User: How can a nanobody grip a largely helical surface where charged and polar side chains are interspersed with hydrophobic ones? The target is an enoyl-CoA hydratase/isomerase family protein from Betaproteobacteria.

Target sequence: MDYPTMSAELVTVQKFSTHTELSLNRGDKANALSAELVDALTNAVDAAHQDGTQLLSIRGAGKNFCAGFDLSSLDRETDETLIERLRRAECLLQSIYHAPFATVALIQGGAYGAGFDIAMACDYRIAAPESRFRMPGWRMGLALGTRRTAARVGQETAFSFLRAAAVIDANSALASKFITEIADPVTWPRRLDEISSELNALPSGSYPRLKRILLNDTRTADLQDLLDSLRAEPLKPRMLRYVESKS

Starting nanobody: QVQLQESGGGLVQPGGSLRLSCAASGFDIFLYSMNWVRQAPGEGREWVSSIMQGSGNTYYADSVKGRFTIARDNVKNTLYLLMDSLKSDDTAVYYCARAGLGWGRNLEYFDSWGQGTQVTVSS

Predicted complex (target, then binder):
């Protein structure tokens, strides 16, 4: 019996009086985004759309927020299966970004790759002081999350960060607006309560309207840019070279 | 330019069936929550059903559960509503709507609407 918990819950859901909290529950794999974890998170976000959630927090169990796209099964994949997984990931990111409720990433440890993109999709990005960030996707030529990152931090900052693929710390991430605040995890419940109070001070329906006005709708272009990048050259070989270069 | 065009409405007897279609152009229905909304004579608009962006998870108003089925064809970029066991209370103009932000029950967040197609259930 290898892992009875893997058949239980990949995303856990807790409902508090002020918000709904989703926890990625693959902490032993640094919450890497397998196809199944992406599907489970998608279903949890969909449920929040339907159950009256006004504030949604997303966090990761264990040491890391999310280490990105799960490449551990790459030898058993094809370009077609990899493209489909990334297409589903892009759709998830868009559903978070354009959610009609407030979204909060609660980040400890690493937020890397598509895990970084989950954070960039959230309205609030609250990070522990020791958090680390990196987006290496352009090392594989992947256009995941690029325009949304620029929407958060500006074009020149996004250029610098994405082409360098460097690890940055919480202080640098705050200064560049990749995160919205640094806060010790013990204070996160209070911060969520404060955010909830701010939102409740707005007239009913105002926060979704505010998001609608401020966020450009680039969903079609974003998906097309991703798919073009995935189809420009054989995808699996690019990913294999990337994985081998890391080791 | 975003456009939605409904078709398939008509006159049907109680217990009958209809299939509504909504042809979408200017955007990919895979990326948006797509919705059916109806407006009965003299009443406000009532959310009927949603299909969620990406996942395709479906949701229904209690009044239509088990009788109506929402579906989409991502290749044809077309949304469907399959209506079975129709009742006189189902008489309404049916609208296809795209959610720009969010959830199907809050109609305020729908950013694009079709012109509607009339369904009349009468003997």
């Amino acid at each position: 019996m290898d892992y009875p918990t893997m058949s239980a819950e990949l995303v856990t859901v807790q409902k508090f009086s002020t918000h709904t909290e989703l926890s990625l529950n693959r902490g032993d794999k640094a919450n890497a985004l397998s196809a199944e974890l992406v599907d489970a998170l998608t279903n949890a976000v969909d449920a929040a759309h339907q159950d009256g959630t006004q504030l949604l927090s997303i966090r990761g169990a264990g040491k890391n927020f999310c280490a990105g796209f799960d490449l551990s099964s790459l030898d058993r994949e094809t370009d077609e299966t990899l493209i489909e997984r990334l297409r589903r990931a892009e759709c998830l990111l868009q559903s978070i970004y354009h959610a009609p409720f407030a979204t909060v990433a609660l980040i400890q440890g690493g937020a890397y790759g598509a895990g970084f993109d989950i954070a960039m999709a959230c309205d609030y990005r609250i990070a522990a002081p020791e958090s680390r960030f990196r987006m290496p996707g352009w090392r594989m030529g992947l256009a995941l999350g690029t325009r949304r990152t620029a929407a958060r931090v500006g074009q020149e900052t996004a250029f610098s960060f994405l082409r360098a693929a460097a690890v940055i710390d919480a202080n640098s991430a705050l200064a560049s607006k990749f995160i919205t605040e640094i806060a010790d995890p013990v204070t996160w419940p209070r911060r969520l309560d404060e955010i909830s109070s701010e939102l409740n001070a707005l007239p009913s329906g105002s926060y979704p309207r505010l998001k609608r006005i401020l966020l450009n709708d680039t969903r079609t272009a974003d998906l097309q840019d991703l798919l073009d990048s995935l189809r420009a050259e054989p995808l699996k070989p690019r990913m294999l070279r990337y994985v081998e270069s890391k080791s | 330019q975003v456009q939605l065009q409904e078709s398939g409405g008509g006159l049907v007897q109680p217990g009958g069936s209809l299939r509504l279609s909504c042809a979408a152009s200017g955007f990919d229905i895979f990326l948006y929550s797509m919705n059916w909304v109806r407006q009965a004579p003299g009443e406000g608009r009532e959310w009927v059903s949603s299909i969620m962006q990406g996942s395709g998870n479906t949701y229904y108003a209690d009044s239509v559960k088990g009788r109506f089925t929402i579906a989409r064809d991502n290749v044809k970029n077309t949304l469907y509503l399959l209506m079975d066991s129709l009742k006189s209370d189902d008489t309404a103009v049916y609208y296809c709507a795209r959610a720009g932000l969010g959830w199907g029950r809050n109609l305020e967040y729908f950013d694009s609407w079709g012109q509607g197609t009339q369904v009349t259930v009468s003997s």

Model: It has to cover nonpolar surface while giving buried polar groups partners to replace water. All structures and binding changes here are computed, and none is confirmed by measurement. Numbering runs sequentially along each chain, not by an antibody scheme.

User: The first round makes F30Q and S55N in the binder. F30, in CDR1, rests against target R87 and C91, and S55, in CDR2, hydrogen-bonds to target D46. Does the pair favour binding or disfavour it?

Model: Neither, the prediction suggests, so the start remains the running best. Q30 hydrogen-bonds to target R87, while N55 touches target T42 and bonds to N43 and R88. New contacts may simply offset lost ones.

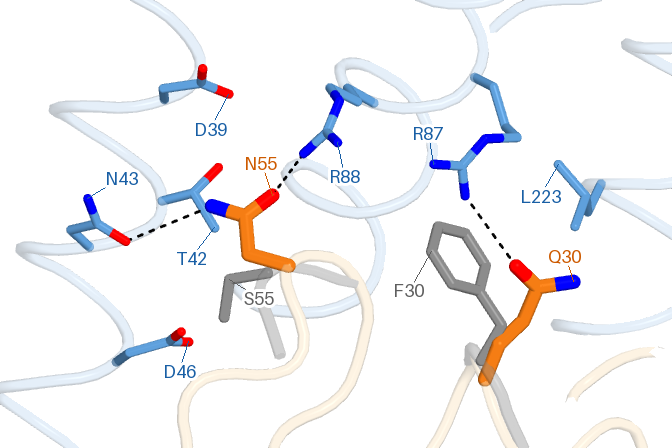
F30Q and S55N, with old side chains gray, new ones orange, and target residues including N43, D46, R87 and R88 blue. Throughout, dashed lines are the polar contacts of just the one model drawn; the text goes by what most predictions agree on, which may be fewer bonds.

User: Binder N57 hydrogen-bonds to target N43 and D46. Can N57Y be regarded as beneficial?

Model: No, it is predicted to be detrimental and is dropped. Tyrosine still engages target N43 but loses D46, which suggests that the compact amide suits bridging the two.

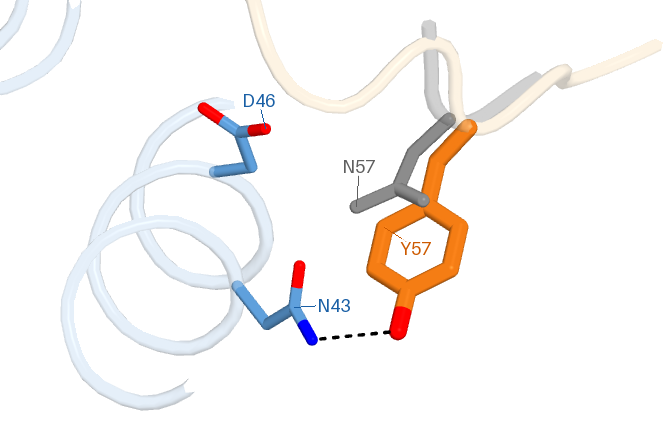
N57Y beside target N43 and D46.

User: In CDR3, W103 lies against target H49 and Q50 and bonds to the H49 backbone. Would W103Y bind more weakly than the running best, or more strongly?

Model: Probably neither; they are modelled as roughly equal, so tryptophan stays. Tyrosine touches both residues and bonds to target Q50 instead, apparently a fair exchange between polar aromatics.

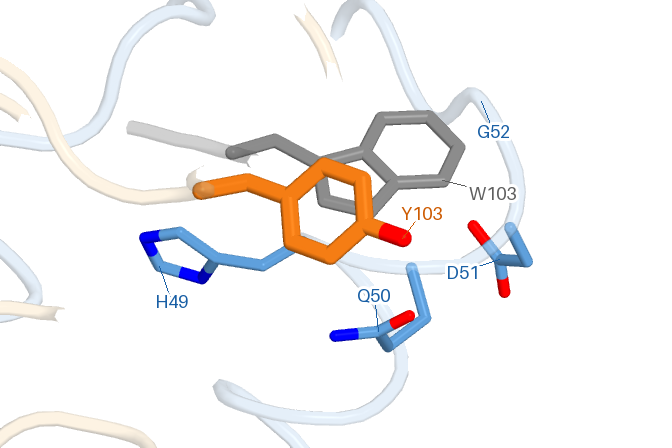
W103Y beside target H49 and Q50.

User: Binder L31 contacts target R219 and L223. Is L31F combined with W103Y a stronger or weaker binder?

Model: Stronger, by prediction, and both substitutions are carried forward. F31 covers target R219, T220 and L223 and bonds to R219 through its backbone, while binder G100 loses its bond there. Y103 shifts to target G52. Since W103Y alone is neutral, the broader ring at 31 plausibly helps, though the two may cooperate.

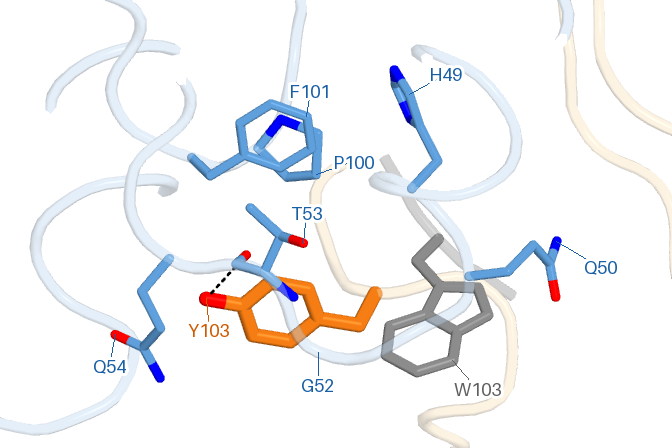
W103Y among target H49, Q50, G52, Q54 and F101.

User: Binder G102 only grazes target H49 and P100. Does G102R favour binding or disfavour it?

Model: It heavily disfavours predicted binding, so glycine stays. Arginine merely brushes target H49, G52 and P100. The contacts do not explain the loss; perhaps the loop needs glycine's backbone freedom.

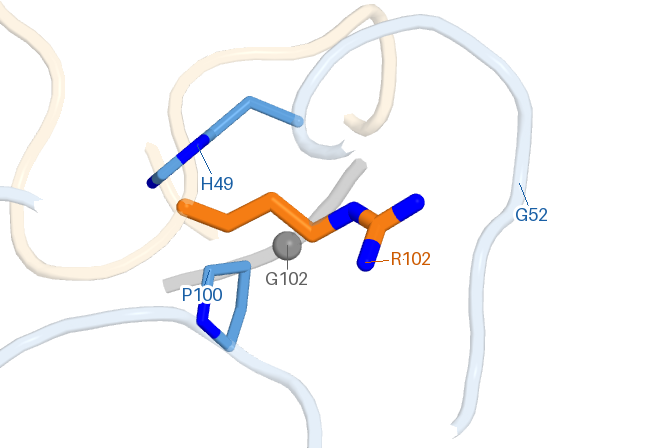
G102R near target H49, G52 and P100.

User: Binder L101 sits against target P208 and R212. Is L101G beneficial for engaging the target?

Model: Yes, it is computed to be beneficial and joins the running best. G101 itself makes little contact, but the backbone of binder G100 now bonds to target R212, and binder Y109 to target S204. Removing the side chain may let CDR3 settle more favourably.

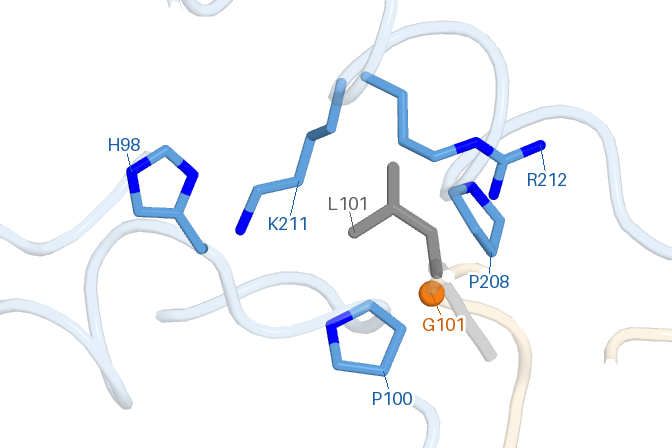
L101G near target P100, P208 and R212.

User: Besides that bond to target S204, binder Y109 lies on target G205 and bonds to its backbone. Would Y109F bind more weakly or more strongly?

Model: Probably neither; predicted binding is roughly equal, and tyrosine stays. Phenylalanine keeps the contact with target G205 without either bond, so the hydroxyl seems to gain little over bonding to water.

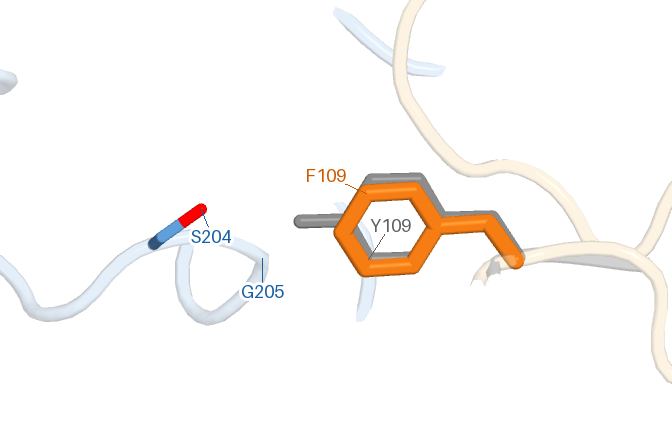
Y109F beside target S204 and G205.

User: Binder N57 bridges target N43 and D46, and binder G100 has its backbone bond to target R212. Is the variant with N57S and G100Y stronger or weaker?

Model: Much weaker in the prediction, so neither is kept. S57 bonds only to target D46. Y100 bonds to target H98 and leans on H98 and R212, while binder Y103 loses its contacts with target Q54, F101 and P208. The broken bridge, a displaced CDR3, or both could be responsible.

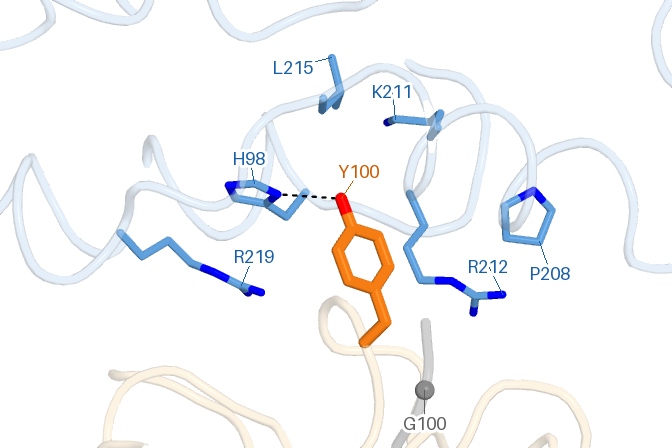
G100Y among target H98, P208 and R212.

User: Binder Y32 hydrogen-bonds to target D217. Does Y32A favour binding or disfavour it?

Model: Neither, it seems from the modelling, and the running best is unchanged. Alanine has no lasting contact, but binder Q53 gains a bond to target R219, one of several shifts that may balance out.

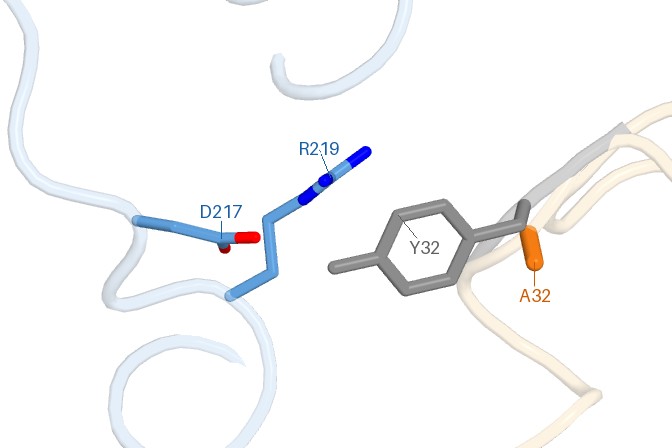
Y32A near target D217 and R219.

User: Binder Q53 lightly brushes target H49 and S95, and binder S55 bonds to target D46. Can Q53V with S55T be considered beneficial?

Model: No, the pair is predicted to be severely detrimental and is discarded. No reliable bound arrangement emerges, so contacts offer no explanation. Both new side chains branch close to the backbone, which might strain the CDR2 turn.

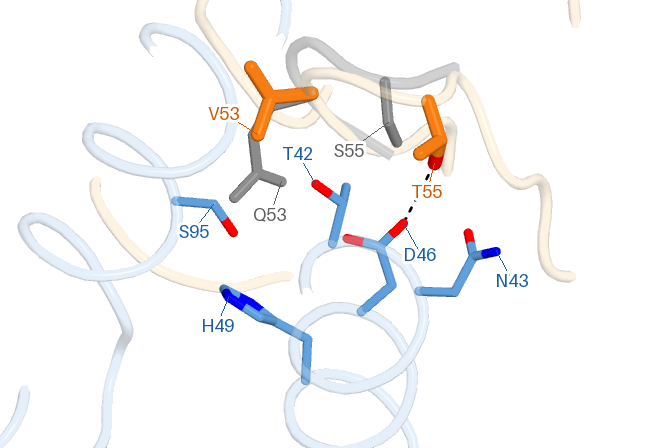
Q53V and S55T with target D46, H49 and S95.

User: Binder M52 spans target D46, H49 and Q50, while binder G101 skims target P100, P208 and R212. Would M52I with G101Y bind more weakly or more strongly?

Model: Far more weakly, the prediction says, so both are dropped. I52 misses target H49, and Y101 presses on target R212. Binder G100 loses its bond to that arginine, and binder Y103 leaves target Q54 and P208. Bulk at 101 may unseat CDR3, but M52I could share the blame.

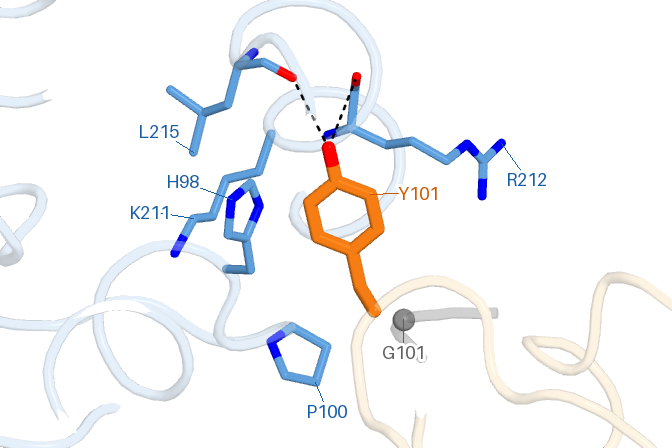
G101Y near target H98, P100 and R212.

User: Binder Y32 bonds to target D217, and binder Q53 just reaches target H49 and S95. Is the variant with Y32P and Q53V stronger or weaker?

Model: Much weaker, as computed, and it is set aside. Its placement on the target is uncertain. Valine at 53 is suspect, appearing in two poor pairs, though proline could also distort CDR1.

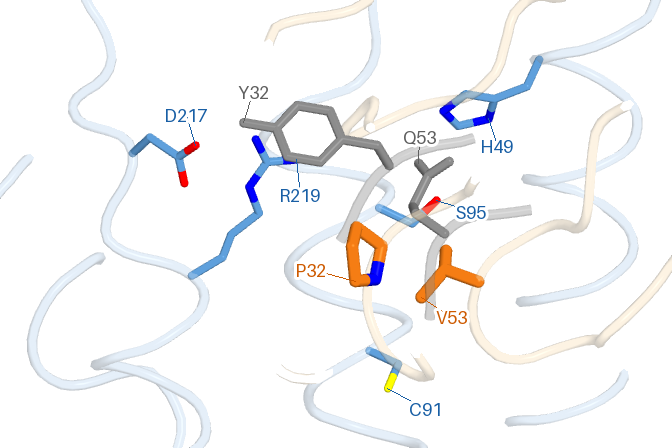
Y32P and Q53V with target H49, S95, D217 and R219.

User: Binder M52 covers target D46, H49 and Q50, and binder G102 now grazes target P100, P208 and R212. Do M52K and G102E favour binding or disfavour it?

Model: They sharply disfavour modelled binding and are not kept. No dependable complex is predicted. Burying either charge could be costly, as could losing the glycine, and this round cannot separate those effects.

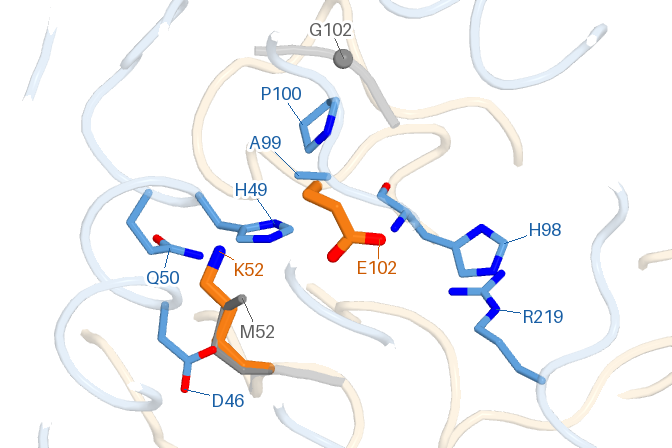
M52K and G102E laid onto the earlier design's pose, near target D46, H49, Q50 and P100.

User: Returning to binder N57 and its bonds to target N43 and D46, is N57G beneficial?

Model: No, it is predicted to be highly detrimental, so asparagine stays. The variant cannot be placed with confidence. Glycine has no side chain to make either bond, which supports the idea that the bridge matters.

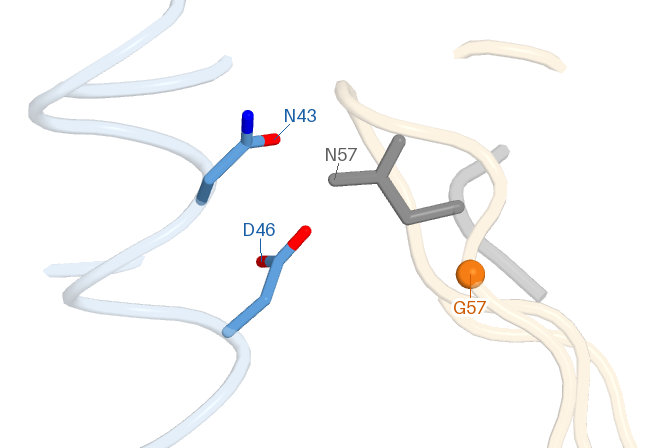
N57G beside target N43 and D46.

User: Binder R105 lies along target Q50 and bonds to it, while binder Y109 engages target S204 and G205. Would R105H with Y109S bind more weakly or more strongly?

Model: More weakly is the expectation, and the running best stands. H105 keeps the bond to target Q50 but not the packing, and S109 makes no stable contact. Lost surface contact at either position may account for it.

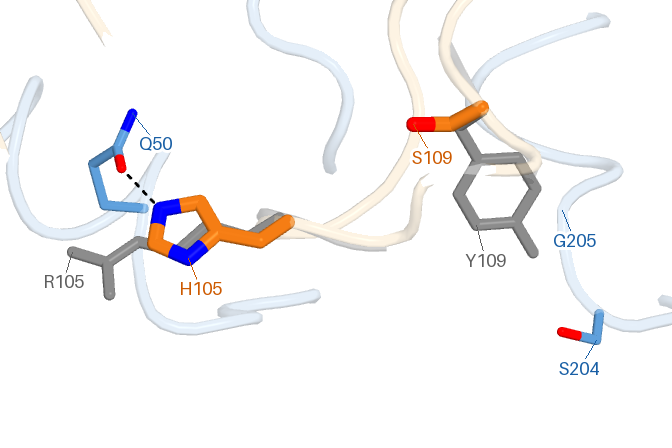
R105H and Y109S with target Q50, S204 and G205.

User: Binder G54, in CDR2, scarcely reaches target C91. Is G54F a stronger or weaker binder than the running best?

Model: Stronger, by prediction, and it is adopted. The ring lies across target C91, Q94 and S95, probably covering helix surface that glycine leaves open. Binder Q53 also gains a bond to target H49, and binder Y32 switches from target D217 to R219.

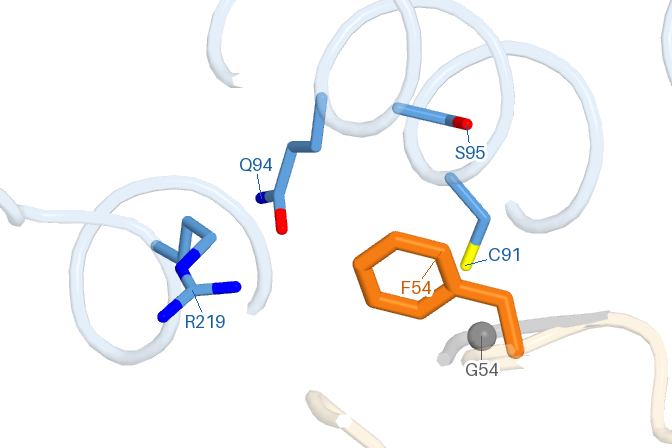
G54F among target C91, Q94, S95 and R219.

User: Which design is best overall?

Model: The one carrying L31F, G54F, L101G and W103Y. It is predicted to bind far better than the start, with a confidently modelled interface.

Final sequence: QVQLQESGGGLVQPGGSLRLSCAASGFDIFFYSMNWVRQAPGEGREWVSSIMQFSGNTYYADSVKGRFTIARDNVKNTLYLLMDSLKSDDTAVYYCARAGGGYGRNLEYFDSWGQGTQVTVSS

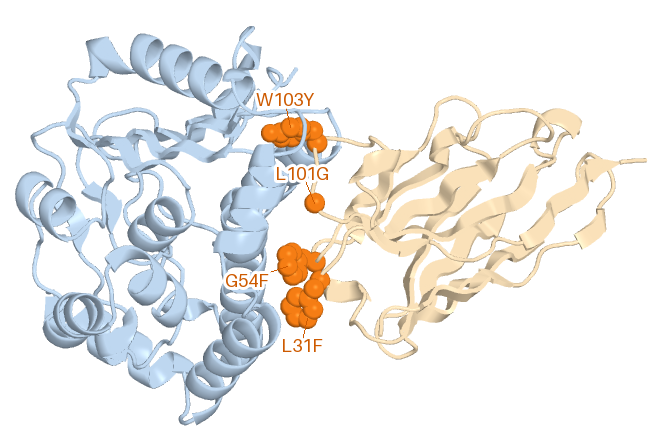
The whole final complex, with the target pale blue, the binder pale orange and side chains that differ from the start as orange spheres.

User: What does this target want from a binder?

Model: The predictions favour aromatic rings against its helices: binder F31 on target R219, T220 and L223, and binder F54 on target C91, Q94 and S95. They also favour a compact amide at binder 57 to bridge target N43 and D46. Nearby, binder M52, Q53 and S55 engage the face around target D46 and H49, though their substitutions come only in pairs.

In CDR3, they favour glycines at 100 to 102, with an aromatic at 103 towards target Q54, F101 and P208. Binder R105 meets target Q50, and a ring at binder 109 covers target G205. That ring's hydroxyl and the ring of binder Y32 each look dispensable.

The clearest things to avoid in the binder are tyrosine or glycine at 57 and arginine at 102. With less certainty, the predictions also discourage bulk at 100 or 101, branching near the backbone at 52, 53 or 55, the charged pair M52K and G102E, and shortening 105 and 109 together.